Side-chain changes in a nanobody modelled against Polycomb group RING finger protein 1

The target was Polycomb group RING finger protein 1 from Sauria, possibly a single domain of it.

Target sequence: MASPPPGGPMAIAMRLRNQLQAVYKMDPLRNEEEVKVKMKELNEHIVCFLCAGYFIDATTITECLHTFCKSCIVKFLQTSKYCPLCSTKIHETQPLLNLKLDRVMQDIVYKLVPGLQESK

Starting nanobody (VHH), numbered sequentially along the chain: QVQLVESGGGSVQAGGSLRLSCAASGSISSFDIMGWYRQAPGKQRELVAAINNNGLTMYADFVKGRFTISRDNAKNTVYLQMNSLKPEDTAVYYCKATELGDESGRGVADYWGQGTQVTVSS

The predicted pose of the binder on its target:
Amino acid sequence: MASPPPGGPMAIAMRLRNQLQAVYKMDPLRNEEEVKVKMKELNEHIVCFLCAGYFIDATTITECLHTFCKSCIVKFLQTSKYCPLCSTKIHETQPLLNLKLDRVMQDIVYKLVPGLQESK
Amino acid sequence: QVQLVESGGGSVQAGGSLRLSCAASGSISSFDIMGWYRQAPGKQRELVAAINNNGLTMYADFVKGRFTISRDNAKNTVYLQMNSLKPEDTAVYYCKATELGDESGRGVADYWGQGTQVTVSS
């Protein structure tokens, strides 16, 4: 199990890397389907729940550590002050104050998804 | 008006299973996000599972593969299959549905059900 205590981007990256390495070490003749399963698990960590796409300008809510595309979460917070996933109140009046661009997460996503950076 | 009606709660012994259902009425289109939350006495409400319109799912860490969220867009219904239940799963379970609004963010709305009690005895 690769679920480190902190929920930050480095902990997520280490978990994803460990999952991929476990798949890579499997029998080559039998691991194509298991590689596909591990890629699905990887995608769950680098895909924005609001748009179902890979993170673009990954933006993390500091109060609950959930991450979204910047444009998606900024749009959602035009009329809400709560996290779309866990409903934690982000801020009493100005939810954008508690958003943090997650450059490390975004760099990891760009390395894992070839061509994504060019398409933004 | 949008109304969410939960069903399927009840009492079960540890190791047992329950299937929660939440039917939404008052909307012609599917909601963008549907999910299940729970609240035990003296604790804050917490996410259990969520599913979006594309079928992408997210689970709280404590679920550990025991629960499965699914939705039927034709019926505007979300389900939670709960297996291998433990006493610490005892809580009121709430259904939530979310509309993401238009491109300007107008019309973002959350709707909550009234909750259904789940009790797991040892």

All structures and binding effects were computed rather than measured, and the predictions may be mistaken.

The mutant with isoleucine in place of Thr98, in CDR3, looked in prediction like a far worse binder than the starting design, which served as the template. Thr98 had only grazed the target's Phe76. Isoleucine offers more nonpolar surface to such a ring, yet the mutant could not be placed on the target with confidence, and the contacts did not show why. The change was set aside.

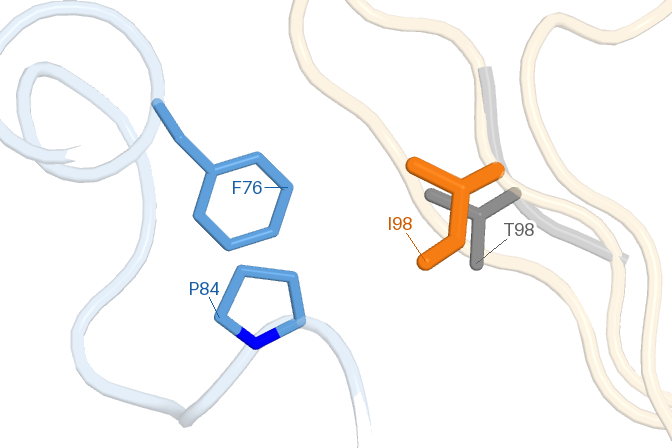
Isoleucine in place of Thr98 near the target's Phe76 and Pro84, with the old side chain gray, the new one orange and target residues blue. Dashes in these pictures mark polar contacts in a single prediction; some don't hold up in repeat predictions, and the text doesn't count them.

With threonine in place of Ile33, in CDR1, predicted affinity fell sharply. Ile33 had packed against Phe49, in a target loop, and the mutant had no reliable binding mode. Threonine keeps the branched shape but is smaller and carries a hydroxyl, so it probably made a poorer cover for the aromatic ring. Ile33 was retained.

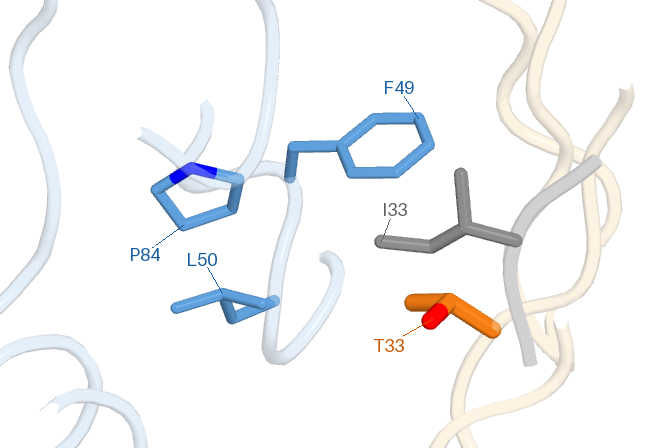
Threonine in place of Ile33, with the target's Phe49, Leu50 and Pro84.

Under glutamate in place of Asp110, in CDR3, the modelled interface became stronger. The aspartate had made no steady contact, whereas the glutamate formed a hydrogen bond to the target's Ser80. One extra methylene presumably brought the same acidic group within reach of the serine. This mutant became the template.

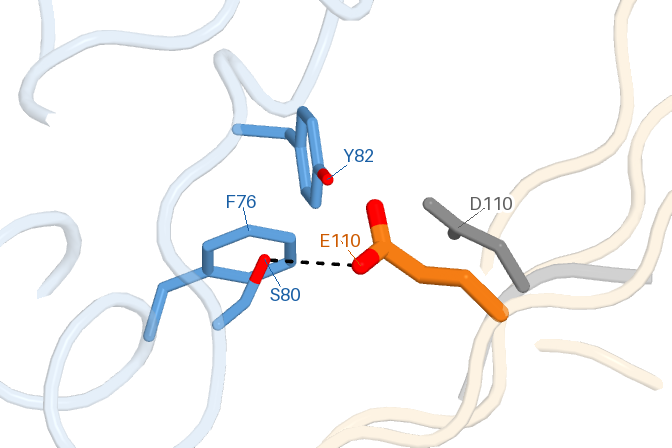
Glutamate in place of Asp110, with the target's Phe76, Ser80 and Tyr82.

Arginine in place of Asn52, in CDR2, gave a large loss in predicted affinity. Asn52 had both packed on the target's Phe49 and hydrogen-bonded to its backbone. With arginine, no dependable complex emerged. Arginine can donate hydrogen bonds too, but its long, charged side chain was probably unable to reproduce the close approach of the short amide. The template was unchanged.

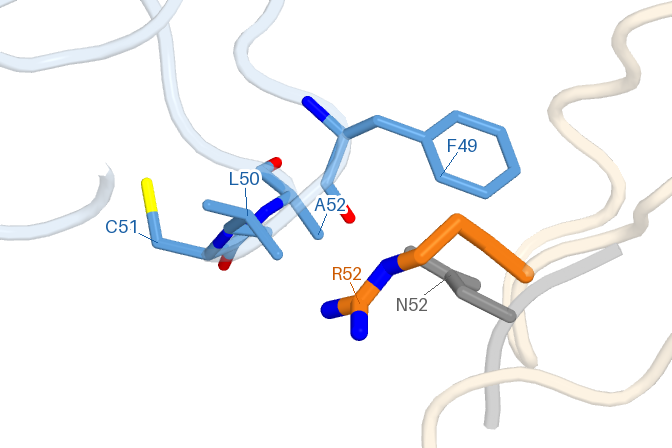
Arginine in place of Asn52, with target residues Phe49 to Ala52.

Carrying leucine in place of Val108, in CDR3, the nanobody was expected to bind far worse than the template. Val108 had rested against the target's Phe76 and Ser80, while its backbone hydrogen-bonded to the target's Thr79. The mutant's position on the target was uncertain. Since both residues are hydrophobic, the likely difficulty was size or shape, with the longer leucine disturbing a close fit. Valine was kept.

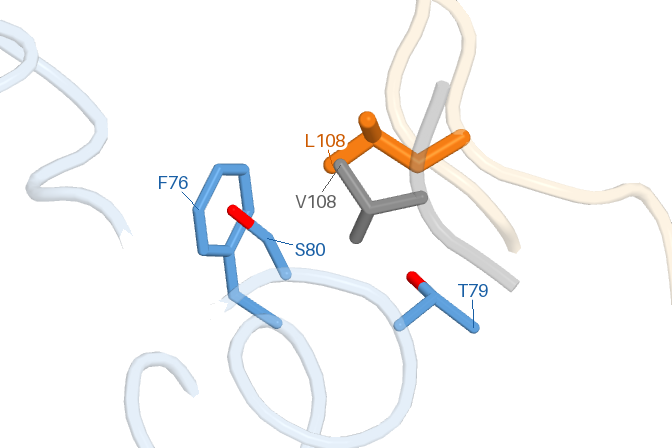
Leucine in place of Val108, with the target's Phe76, Thr79 and Ser80.

A mutant combining lysine in place of Thr57, arginine in place of Gly101 and tyrosine in place of Val108 looked like a much worse binder in the model. Thr57, in CDR2, had just brushed the target's Phe49, and Gly101, in CDR3, the target's Lys75. No convincing complex was obtained. Tyrosine may have crowded the site that valine filled, and arginine may have been repelled by Lys75, but the effects could not be separated. None of the changes was carried forward.

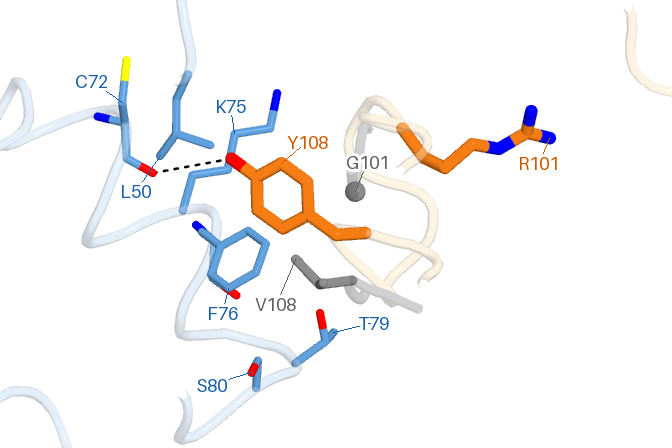
Tyrosine in place of Val108 and arginine in place of Gly101, with target residues including Lys75, Phe76, Thr79 and Ser80.

When tryptophan was put in place of Asn52, computed affinity dropped steeply. The template's packing and hydrogen bond at the target's Phe49 gave way to an ill-defined binding mode. An indole can stack on phenylalanine, but, like arginine, it probably could not present a hydrogen-bonding group where the asparagine had. The change was discarded.

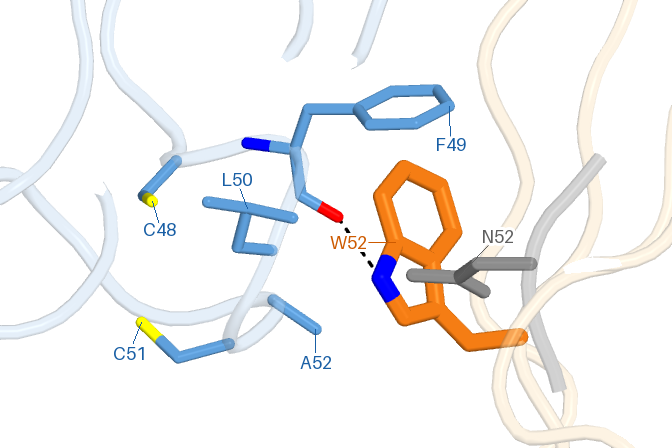
Tryptophan in place of Asn52, with target residues Cys48 to Ala52.

Tryptophan in place of Glu110 was predicted to make the interface much weaker. The change removed the carboxylate that had bonded to the target's Ser80, and the nanobody was no longer confidently placed. Loss of that bond seemed an incomplete explanation, because the starting design had docked without it. A bulky, largely nonpolar ring may itself have been unsuitable here. Glu110 stayed.

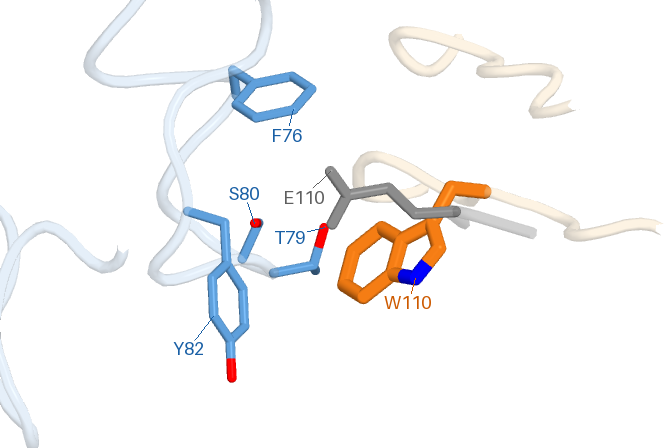
Tryptophan in place of Glu110, with the target's Phe76, Thr79, Ser80 and Tyr82.

Three CDR3 changes, isoleucine in place of Thr98, isoleucine in place of Leu100 and glutamate in place of Ala109, together gave a gain in predicted affinity. Ile98 packed on the target's Phe76, which threonine had only skimmed, and Ile100 kept the contact that leucine had made with the same ring. Position 109 had no steady contact before or after. Fuller nonpolar coverage of Phe76 was a plausible cause, but no single change could be credited. Ile98 alone had fared far worse in the starting design, so its effect apparently depended on the accompanying changes or on Glu110. The triple mutant became the template.

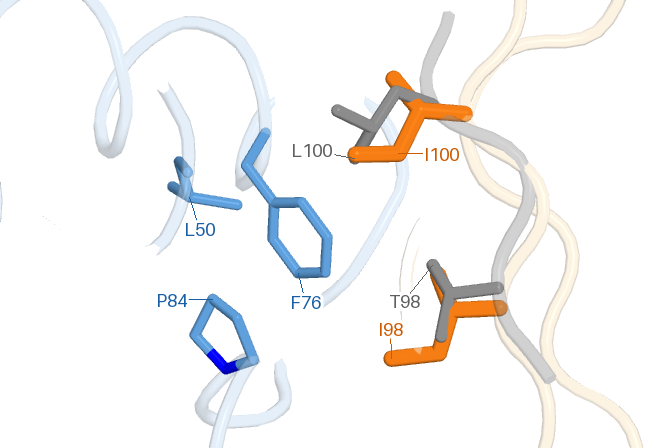
Isoleucine in place of both Leu100 and Thr98, with the target's Leu50, Phe76 and Pro84.

Carrying valine in place of Ala50, leucine in place of Lys96 and phenylalanine in place of Glu110, the nanobody was predicted to bind far worse. Ala50, in CDR2, had packed on the target's Phe49, while Lys96 and Glu110, in CDR3, had hydrogen-bonded to the target's Ser87 and Ser80, respectively. The mutant lacked a trustworthy docked structure. Neither leucine nor phenylalanine has a side chain that can make those bonds, and valine added bulk beside Phe49, so any of the changes could have contributed. All were dropped.

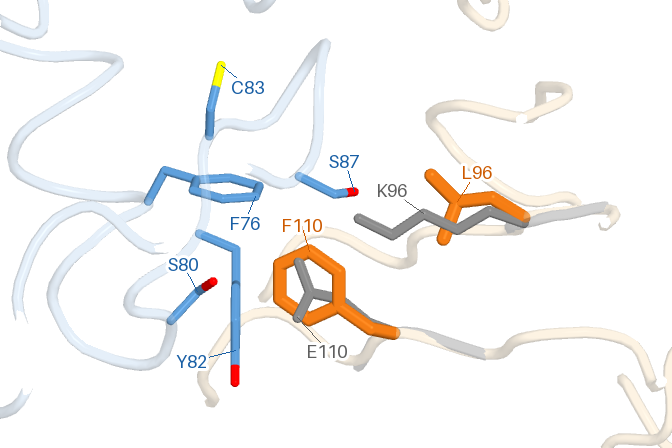
Phenylalanine in place of Glu110 and leucine in place of Lys96, laid onto the template's pose, with target residues including Ser80 and Ser87.

The mutant with valine in place of Asn52 looked, by computation, like a far worse binder than the template, and its placement was unresolved. Valine is close to asparagine in size, but its side chain cannot hydrogen-bond to the backbone of the target's Phe49. This suggested that excess bulk was not the whole problem at this position and that the amide itself mattered. Asn52 was retained.

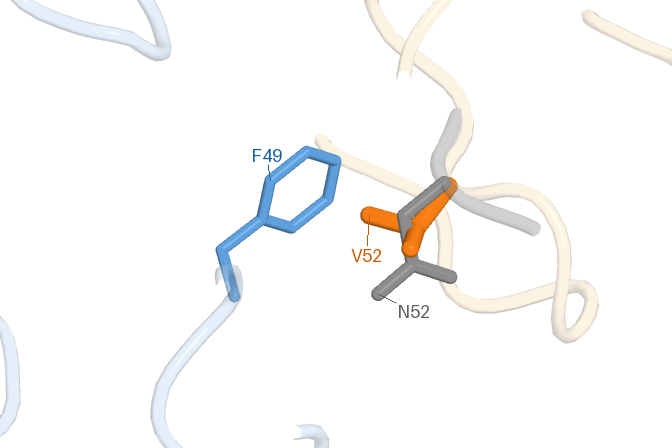
Valine in place of Asn52, laid onto the template's pose, with the target's Phe49.

With leucine in place of Glu110, predicted affinity fell greatly. Leucine had no polar group to offer the target's Ser80, and no reliable complex was found. Because it is much smaller than tryptophan and fared similarly, the position appeared to favor an acidic or at least polar residue over a hydrophobic one. The template was kept.

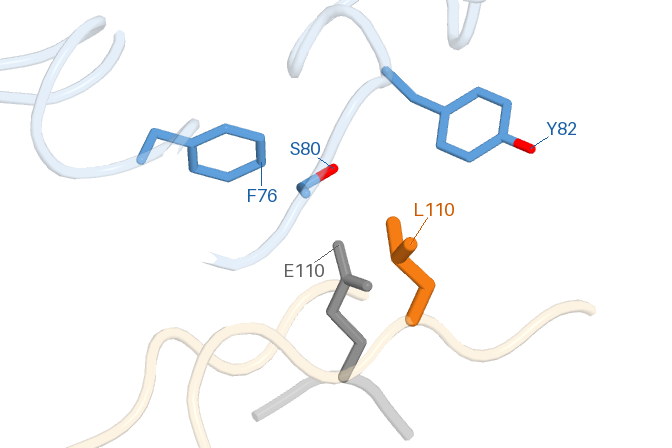
Leucine in place of Glu110, with the target's Phe76, Ser80 and Tyr82.

Under glycine in place of Asn52, the computed interface became far weaker, with no well-defined binding mode. Glycine removed the side chain that had packed and hydrogen-bonded at the target's Phe49, and may also have loosened CDR2. Larger, similar-sized and smaller replacements had thus all been unfavorable, consistent with a need for a precisely placed amide. The change was not adopted.

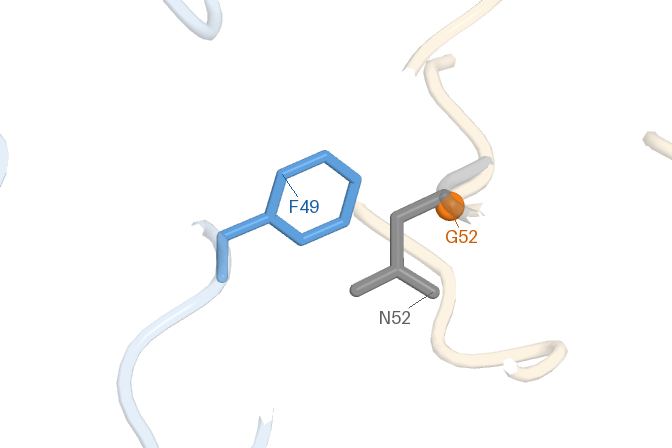
Glycine in place of Asn52, laid onto the template's pose, with the target's Phe49.

Arginine in place of Met58, in CDR2, brought a gain in predicted affinity. In the template, methionine had packed only on the target's Leu85. Arginine kept that contact, also packed on the target's Glu44 and Phe49, and hydrogen-bonded to the backbone of Glu44 and Val47. Its aliphatic stem probably stood in for methionine, while its guanidinium group reached carbonyl oxygens to which methionine could not donate. This mutant became the template.

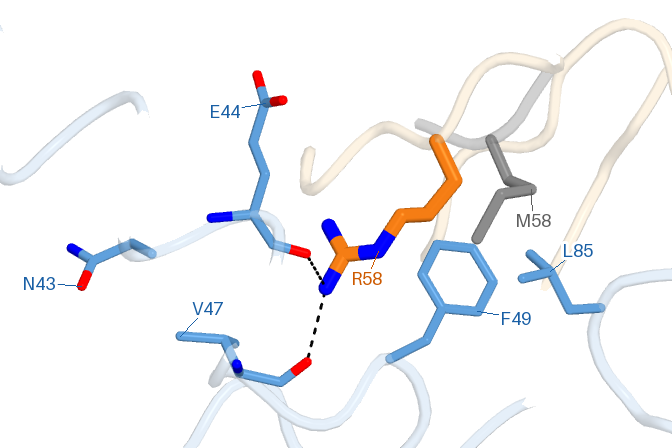
Arginine in place of Met58, with the target's Asn43, Glu44, Val47, Phe49 and Leu85.

Carrying proline in place of Ser30, in CDR1, the nanobody was expected to bind about as well as the template. Neither residue made steady contact with the target. Proline restricts the backbone, but the loop apparently accommodated it without benefit or harm. Serine was kept.

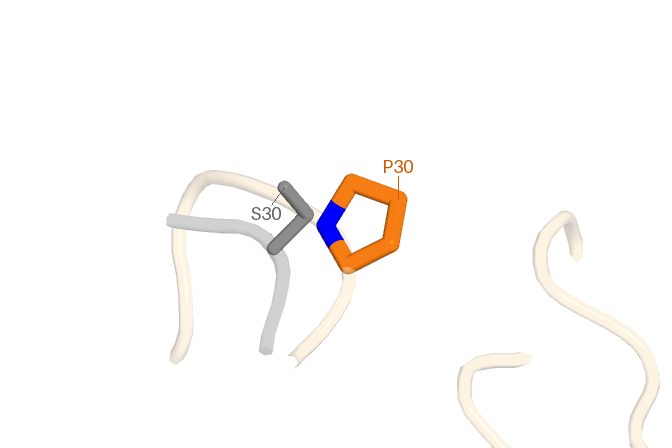
Proline in place of Ser30, with no target residue close enough to be drawn.

The mutant with serine in place of Ile100 looked like a worse binder in prediction. Ile100 had packed on the target's Phe76, whereas serine made no steady contact, and the nanobody's Val108 also lost its packing on the target's Ser80. A sizeable hydrophobic residue at position 100 therefore seemed both to cover the ring and to help seat the rest of CDR3. Ile100 was retained.

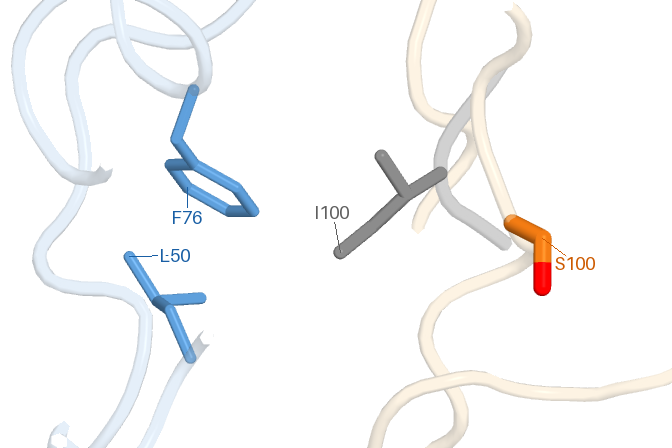
Serine in place of Ile100, with the target's Leu50 and Phe76.

The best design overall carried Arg58, Ile98, Ile100, Glu109 and Glu110. It was predicted to bind far better than the starting nanobody, with a confidently modelled interface.

Final sequence: QVQLVESGGGSVQAGGSLRLSCAASGSISSFDIMGWYRQAPGKQRELVAAINNNGLTRYADFVKGRFTISRDNAKNTVYLQMNSLKPEDTAVYYCKAIEIGDESGRGVEEYWGQGTQVTVSS

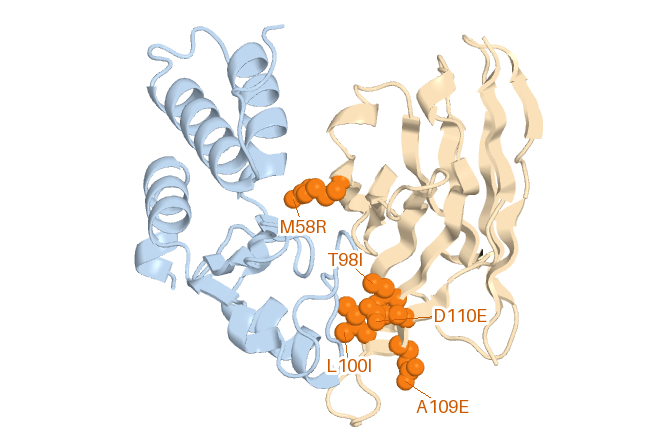
The final complex, with the target pale blue, the nanobody pale orange and side chains that differ from the start as orange spheres.

The predictions favored a binder that covered two aromatic residues of the target with closely fitting side chains. The loop residue Phe49 was contacted by the nanobody's Ile33, Ala50, Asn52, Leu56 and Arg58, and the helix residue Phe76 by the branched, nonpolar Ile98, Ile100 and Val108. The framework contributed as well, with Tyr37 hydrogen-bonding to the backbone of the target's Leu85, Tyr37 and Leu47 packing on the target's Cys86, and Trp112 on its Ser87.

Around these contacts, the models favored polar side chains of suitable reach: asparagine at 52 for the target's Phe49 backbone, arginine at 58 for its Glu44 and Val47 backbone, and glutamate at 110 for its Ser80. Lys96 bonded to the target's Ser87, although it was never changed alone. The predictions argued against replacing Asn52, enlarging Val108, putting a hydrophobic residue at 110, or using small polar residues at 33 or 100.